The starting design is an 86-residue helical minibinder, modelled with its first two helices lying against the target, a HigA family addiction module antidote protein from a Gammaproteobacteria bacterium. Every structure and effect described here comes from a computed assessment of the interface, not from measurement.

Target sequence: MSSITTEGEQMRIHSPSHPGELLGEELEERGIALAQVARDLRVSRPTISGIVNGHKPITAEMAVRIGHYIGNGPDIWLKMQASYDLARASKQMKAELRNLPTADARA

Starting design: MSERDDREKARFGRRAIRQLSRPVGRNPGNEEFRRAFRRFVDFVLEAERRMSEEEFRRRVRERFDEILEQFFDEEERRRLRRALRR

Modelled complex:
């Protein structure tokens, strides 16, 4: 109980899906092989495979390509990527942020 | 609020988004629908961070149903609701 204050202040960091999970599920549901996606989008097979397995980010250019290809627009791909990146960065920087001031608390 | 809960919420959220992705793509001139879809995705991503799995599923279904009522006929609504129930 007494130690929980830190846990409450640390707040469990939500671990959102990498947008590649959505892409992989869309492609699987539509029956489109990764090799075909690479050909259709004029990108390397390792690039598209890396995105689907969560090892590579979806860049803005790729969001435009994927959004056009799937038909659901670039915005959701960038939003999911940003959500994923923020969660990772927040986790990685948690201790450092304790040592940084806010603008209202500047020394 | 476990890692399992996070995975289940994410899976459900992705399923809801997928159900609307193909219809949005098949109706590229319907800007009202595209805007509703974007707002829905925003809601899903934000709610996933803040809500329990039970509340998340309930709220996502509510918003999903609102989109169904606005943009789909009765036959499609029944089909899409069934897909999200699982």
């Amino acid at each position: 109980m007494s130690s929980i204050t830190t846990e409450g202040e640390q707040m469990r960091i939500h671990s959102p899906s990498h947008p590649g999970e959505l892409l992989g599920e869309e492609l699987e549901e539509r029956g489109i092989a990764l090799a075909q996606v690479a050909r259709d989008l004029r990108v390397s097979r390792p690039t598209i495979s890396g995105i689907v397995n969560g090892h590579k980010p979806i860049t803005a250019e790729m969001a435009v390509r994927i959004g056009h290809y799937i038909g659901n627009g670039p915005d959701i791909w960038l939003k999911m990527q940003a959500s994923y990146d923020l969660a990772r960065a927040s986790k990685q920087m948690k201790a450092e942020l304790r040592n940084l001031p806010t603008a209202d608390a500047r020394a | 609020m476990s890692e399992r809960d996070d995975r289940e919420k994410a899976r459900f959220g992705r399923r809801a988004i997928r159900q609307l992705s193909r219809p949005v793509g098949r109706n590229p001139g319907n800007e009202e629908f595209r805007r509703a879809f974007r707002r829905f995705v925003d809601f899903v991503l934000e709610a996933e961070r803040r809500m329990s799995e039970e509340e998340f599923r309930r709220r996502v279904r509510e918003r999903f149903d609102e989109i169904l009522e606005q943009f789909f006929d009765e036959e499609e609504r029944r089909r899409l609701r069934r897909a999200l129930r699982r």

On binder helix 1, D6 pairs with target R12, while R14 and R18 rest on target L22 and form salt bridges with the nearby glutamates. Binder S21, R22 and G25 meet target N72, R30 and G71, respectively. On binder helix 2, F37, V41 and L45 cover target I76 and M80, R38 and D42 pair with target D75 and K79, and E48 and R49 reach target H14.

## Positions 25 and 53

Could you tell me whether G25->A + E53->L is predicted to weaken binding? It is predicted to strengthen it, in fact.

Binder G25, in helix 1, makes a backbone hydrogen bond with target G71, whereas alanine packs against that loop residue. Binder position 53, in helix 3, has no lasting contact either way. Elsewhere, binder D6 gains contacts with target H14 and the S15 backbone, and binder I17 leaves target L22.

Alanine may help by adding a methyl group and steadying the helix, but the two changes arrive together, so neither can take the credit. Both are kept, and this mutant becomes the reference, the best design so far and the basis for comparison.

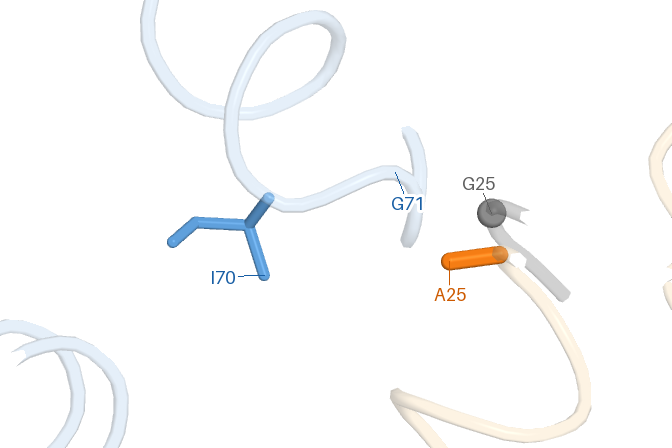
G25->A is shown with the old residue in gray, the new one in orange, and target I70 and G71 in blue. The close-ups each come from a single predicted structure, whose polar contacts are dashed; a bond that most other predictions lack is treated as absent in the text.

## Position 49

Would you class predicted binding after R49->Q as increased, decreased or unchanged? Essentially unchanged.

Arginine and glutamine both lie against target H14 from this helix 2 position, which suggests that the contact does not need a positive charge. The reference keeps R49.

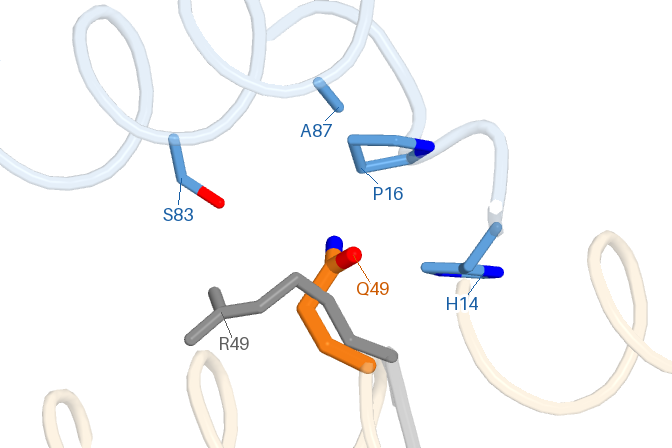
R49->Q is shown with target H14, P16, S83 and A87.

## Position 59

Which tag fits the prediction for R59->A: better, worse or tie? A tie.

Neither side chain engages the target steadily from helix 3, so trimming the arginine appears to take nothing from the interface. The change is not kept.

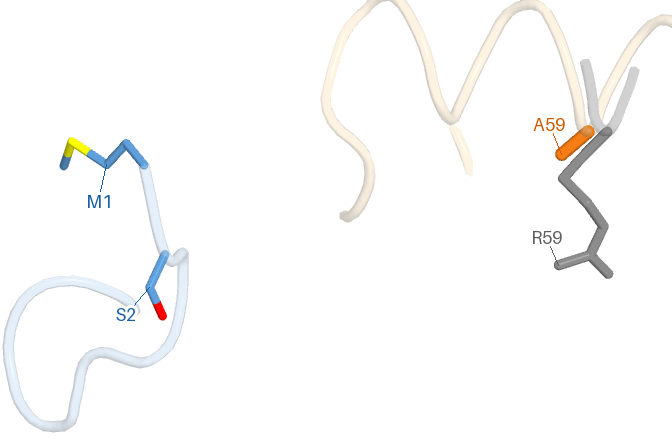
R59->A is shown with target M1 and S2.

## Position 37

Should you expect F37->Y to leave binding intact or alter it? Expect it to alter binding for the better.

Binder F37, in helix 2, sits against target N72 and I76. Tyrosine preserves that packing and adds a hydrogen bond to N72. Meanwhile, binder S21 gives up its own bond to that asparagine, and binder I17 returns to target L22. A ring tipped with a hydroxyl plausibly suits a spot where a nonpolar side chain adjoins an amide. Y37 joins A25 and L53 in the reference.

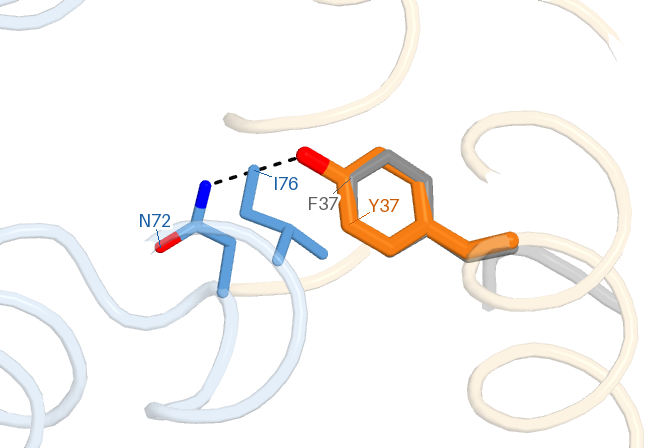
F37->Y is shown with target N72 and I76.

## Position 38

True or false: R38->V makes a weaker binder in the prediction? False; computed binding barely shifts.

Binder R38, in helix 2, forms a salt bridge with target D75. Valine cannot, but it still touches D75 and also meets target K79. Farther off, binder S2 loses its packing and binder D6 its salt bridge with target R12. The new packing may offset these losses, or the charge pairs may contribute little. The reference stays as it is.

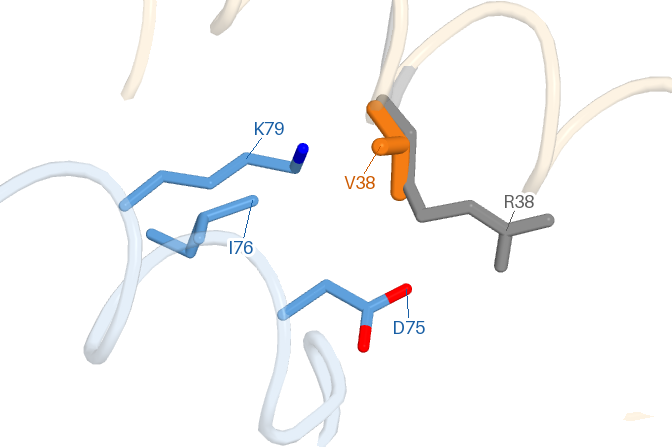
R38->V is shown with target D75, I76 and K79.

## Position 21

Is the S21->K mutant predicted to bind more tightly than the reference? No, far less tightly.

In the reference, binder S21 on helix 1 hydrogen-bonds to target E26. The lysine mutant cannot be placed reliably on the target, so its contacts are unknown. Lysine might seem a natural partner for glutamate, but it is much longer than serine, and target R30 is also nearby. Crowding and charge repulsion are therefore plausible causes. Serine stays.

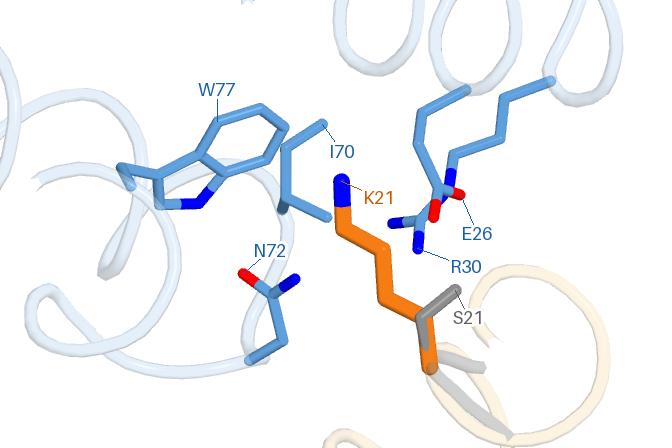
S21->K is laid onto the earlier design's pose, with target E26, R30, I70, N72 and W77.

## Positions 1 and 49

Might M1->S + R49->Q weaken predicted binding? It comes out about equivalent.

The binder's first residue makes no regular contact in either form. Binder Q49 stays against target H14 and here adds a hydrogen bond to target S83, a reminder that an extra bond need not improve a design. Neither change is carried forward.

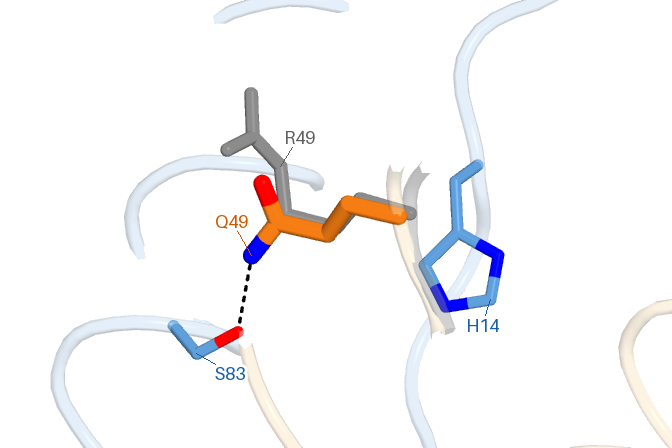
R49->Q is shown with target H14 and S83.

## Position 49 again

On a repeat, does R49->Q alone leave computed binding increased, decreased or unchanged? Unchanged again.

Glutamine takes over arginine's packing against target H14, without the bond to target S83. Binder S2 also slips off target R12, which it does not do in the earlier identical mutant, so fine details evidently vary between predictions. The reference stands.

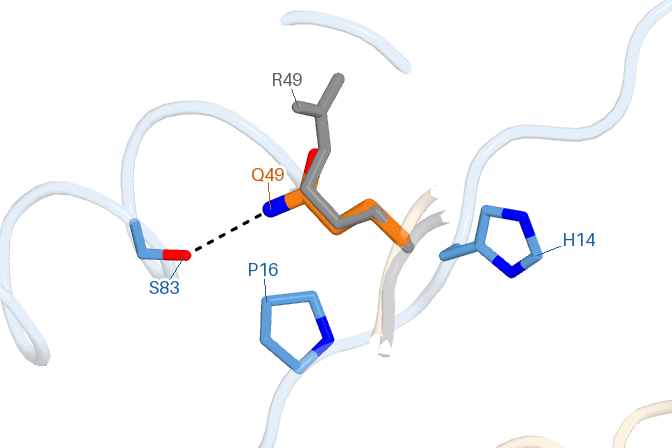
R49->Q is shown with target H14, P16 and S83.

## Positions 19 and 40

Better, worse or tie: how would you tag Q19->L + F40->L? The prediction is a tie.

Binder positions 19, in helix 1, and 40, in helix 2, have no persistent contact with the target before or after. Binder R18 stops resting on target L22, at no apparent cost. Even the binding helices seem to tolerate changes away from the contact surface. Neither leucine is adopted.

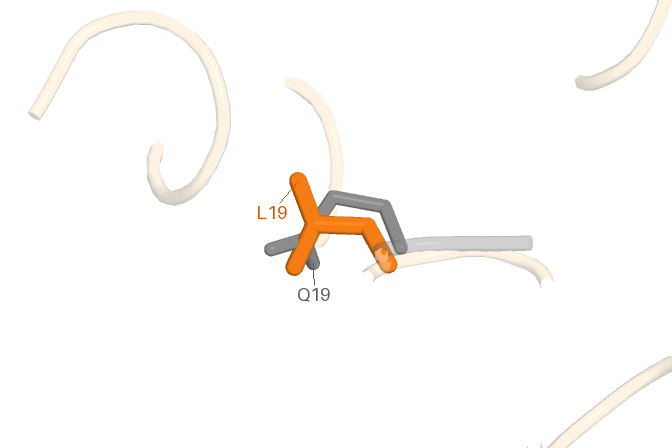
Q19->L is shown, with no target residue close enough to draw.

## Position 85

Should you expect R85->A to preserve binding or shift it? Expect binding to stay intact.

This residue lies in binder helix 4, and neither arginine nor alanine holds on to the target, which probably explains the indifference. The reference keeps R85.

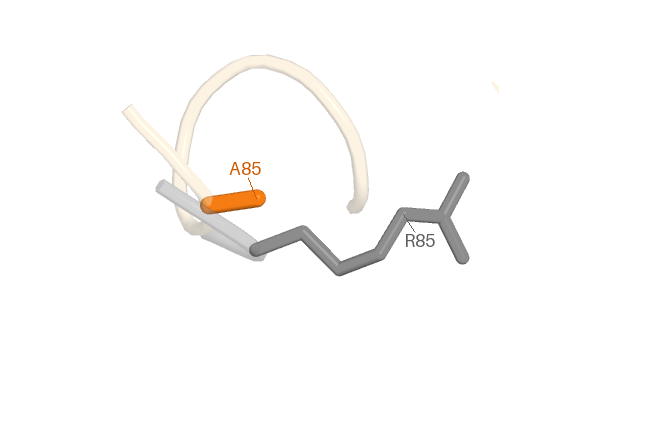
R85->A is shown, with no target residue within drawing range.

## Positions 38 and 49

True or false: R38->V + R49->Q weakens modelled binding? False; it hardly moves.

On binder helix 2, V38 again trades the salt bridge for packing against target D75 and K79, while Q49 only grazes target H14 and P16. Binder S2 leaves target R12, and binder D6 loses its bond to the backbone of target S15. The two arginines seem replaceable even together, but with no gain, the reference is retained.

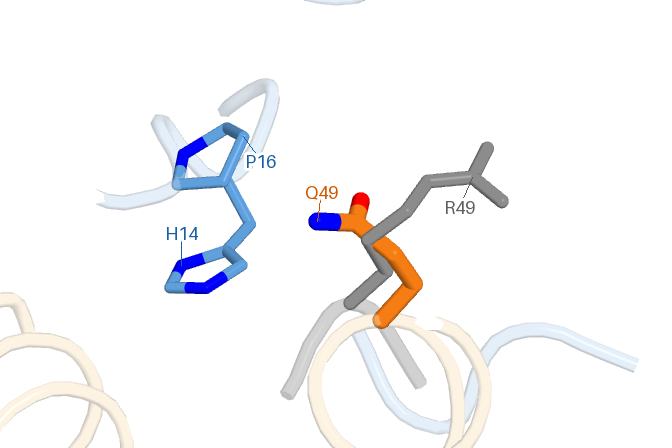
R49->Q is shown with target H14 and P16.

## Position 22

Does the R22->Q mutant bind more tightly than the reference in the prediction? No, about as tightly.

Binder R22, in helix 1, puts a positive charge close to target R30. Neutral glutamine removes that pairing and just brushes R30. Relieving like charges sounds helpful, but the repulsion may be mild between flexible side chains that can turn toward water. R22 remains.

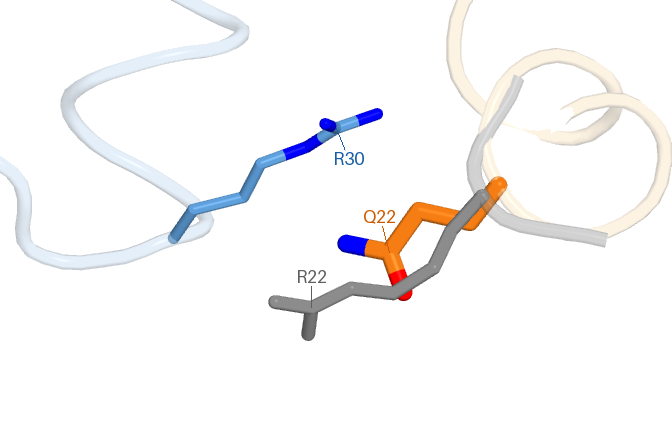
R22->Q is shown with target R30.

## Positions 35 and 49

Can you say whether R35->A + R49->Q gives a weaker predicted binder? It gives a roughly equivalent one.

Binder position 35, in helix 2, has no stable partner on the target either way. Binder Q49 exchanges packing against target H14 for a hydrogen bond to target S83. Binder S2 and D6 lose their respective contacts with target R12 and S15, apparently without harm. Neither change is kept.

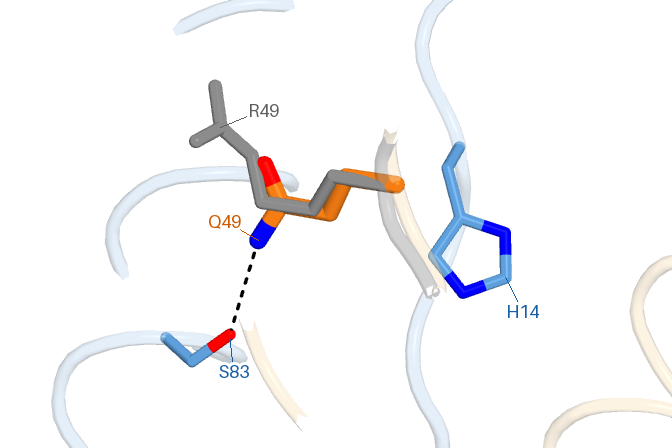
R49->Q is shown beside target H14 and S83.

## Positions 25 and 37

How would you classify predicted binding with A25->G + Y37->F: increased, decreased or unchanged? Decreased.

These reversions leave L53 as the only difference from the start. Binder G25 returns from packing against target G71 to a backbone hydrogen bond, and binder F37 lacks tyrosine's bond to target N72. Binder S21 switches from target E26 back to N72, while binder S2 and D6 let go of target R12 and S15, respectively.

The result supports A25 and Y37 as a pair, though it does not isolate alanine's share. Both stay in the reference.

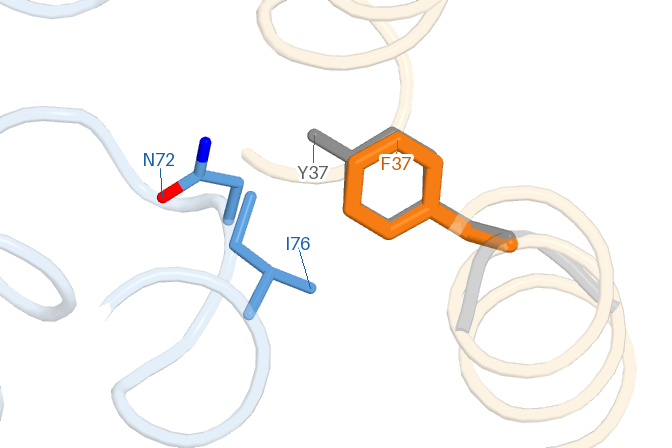
Y37->F is shown with target N72 and I76.

## Position 14

Would you tag R14->N as better, worse or a tie? It is computed to be a tie.

Binder R14, in helix 1, hydrogen-bonds to target S17, lies against L22 and forms salt bridges with E21 and E25. Asparagine retains only the packing against target L22. The contacts do not explain why so large a loss is tolerated. The reference keeps R14.

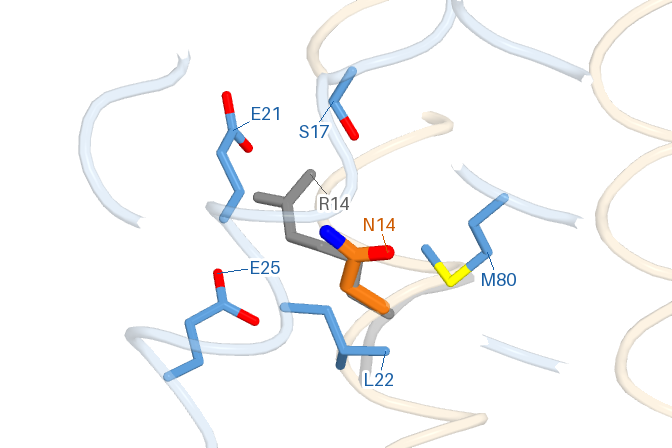
R14->N is shown with target S17, E21, L22, E25 and M80.

## Positions 9 and 22

Should you expect K9->A + R22->K to leave binding as it is or alter it? Expect it to alter binding for the worse.

Both positions lie in binder helix 1. Alanine removes K9's faint touch on target H14, and K22 packs against target R30 while remaining positive. Binder S2 leaves target R12, and binder D6 loses both its salt bridge to R12 and its bond to the backbone of target S15. The cost could come from either change, perhaps through this loosening at the start of the helix. Neither is kept.

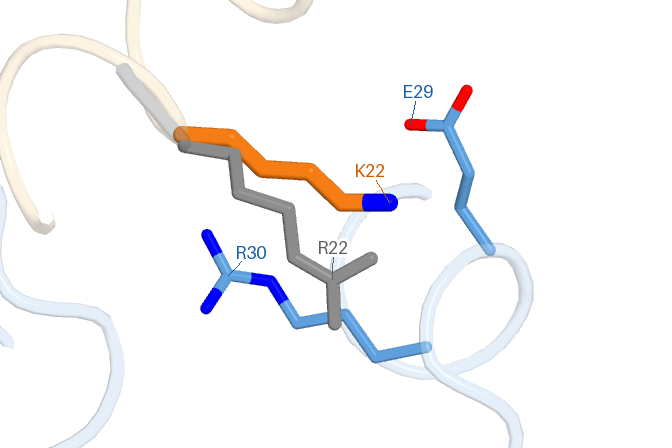
R22->K is shown with target E29 and R30.

## Leucine at position 49

True or false: R49->L weakens predicted binding? True, it becomes weaker.

Leucine on binder helix 2 still lies against target H14, so the local contact does not account for the drop. Nor is lost charge a sufficient reason, since neutral glutamine is tolerated. The site may prefer a polar side chain.

Binder S2 also leaves target R12, and binder D6 again loses its links to both target R12 and S15. Mutants that lose just one of those D6 links can tie, so losing them together may matter. The reference keeps R49.

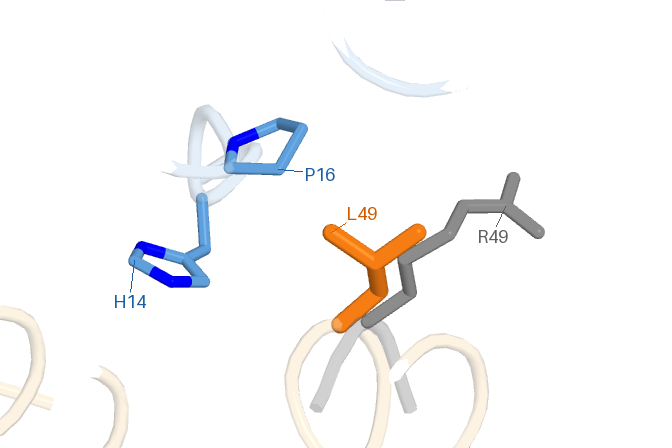
R49->L is shown with target H14 and P16.

## The resulting design and what the target wants

The best design overall carries G25->A + F37->Y + E53->L. It is predicted to bind better than the start, and its interface is modelled with confidence.

Final sequence: MSERDDREKARFGRRAIRQLSRPVARNPGNEEFRRAYRRFVDFVLEAERRMSLEEFRRRVRERFDEILEQFFDEEERRRLRRALRR

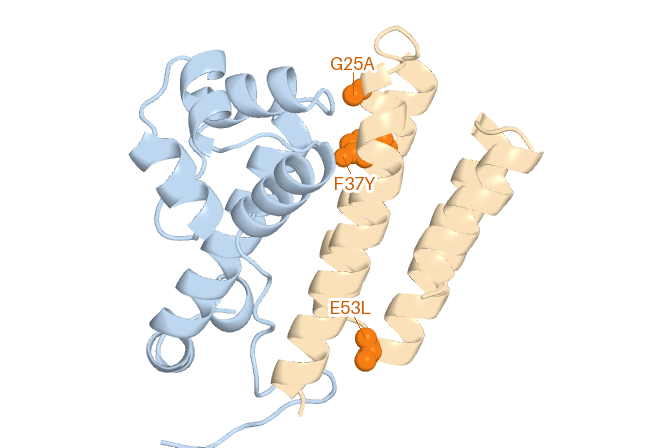
The whole final complex is shown with the target in pale blue, the binder in pale orange, and the side chains that differ from the start as orange spheres.

The predictions favor a close fit around target G71, N72 and I76. The clearest preference is for tyrosine at binder position 37, where it both packs and hydrogen-bonds. Nearby, small side chains suit the binder: serine at 21 and probably alanine at 25, although that alanine is never tested alone.

In the modelled interface, nonpolar binder residues I17, V41 and L45 cover target L22, I76 and M80. Binder R18 pairs with target E25 and E29, binder D42 with target K79, and binder D6 with the target loop from R12 to S15. None of these binder positions is varied, so their importance is inferred from contacts.

The predictions leave more freedom at binder positions 14, 22 and 38, which accept asparagine, glutamine and valine, respectively, and at 49, which takes arginine or glutamine. Changes confined to positions without target contacts bring no gain. The predictions disfavor leucine at 49, the combination K9->A + R22->K, reverting positions 25 and 37 together and, most strongly, a long, positive lysine at 21.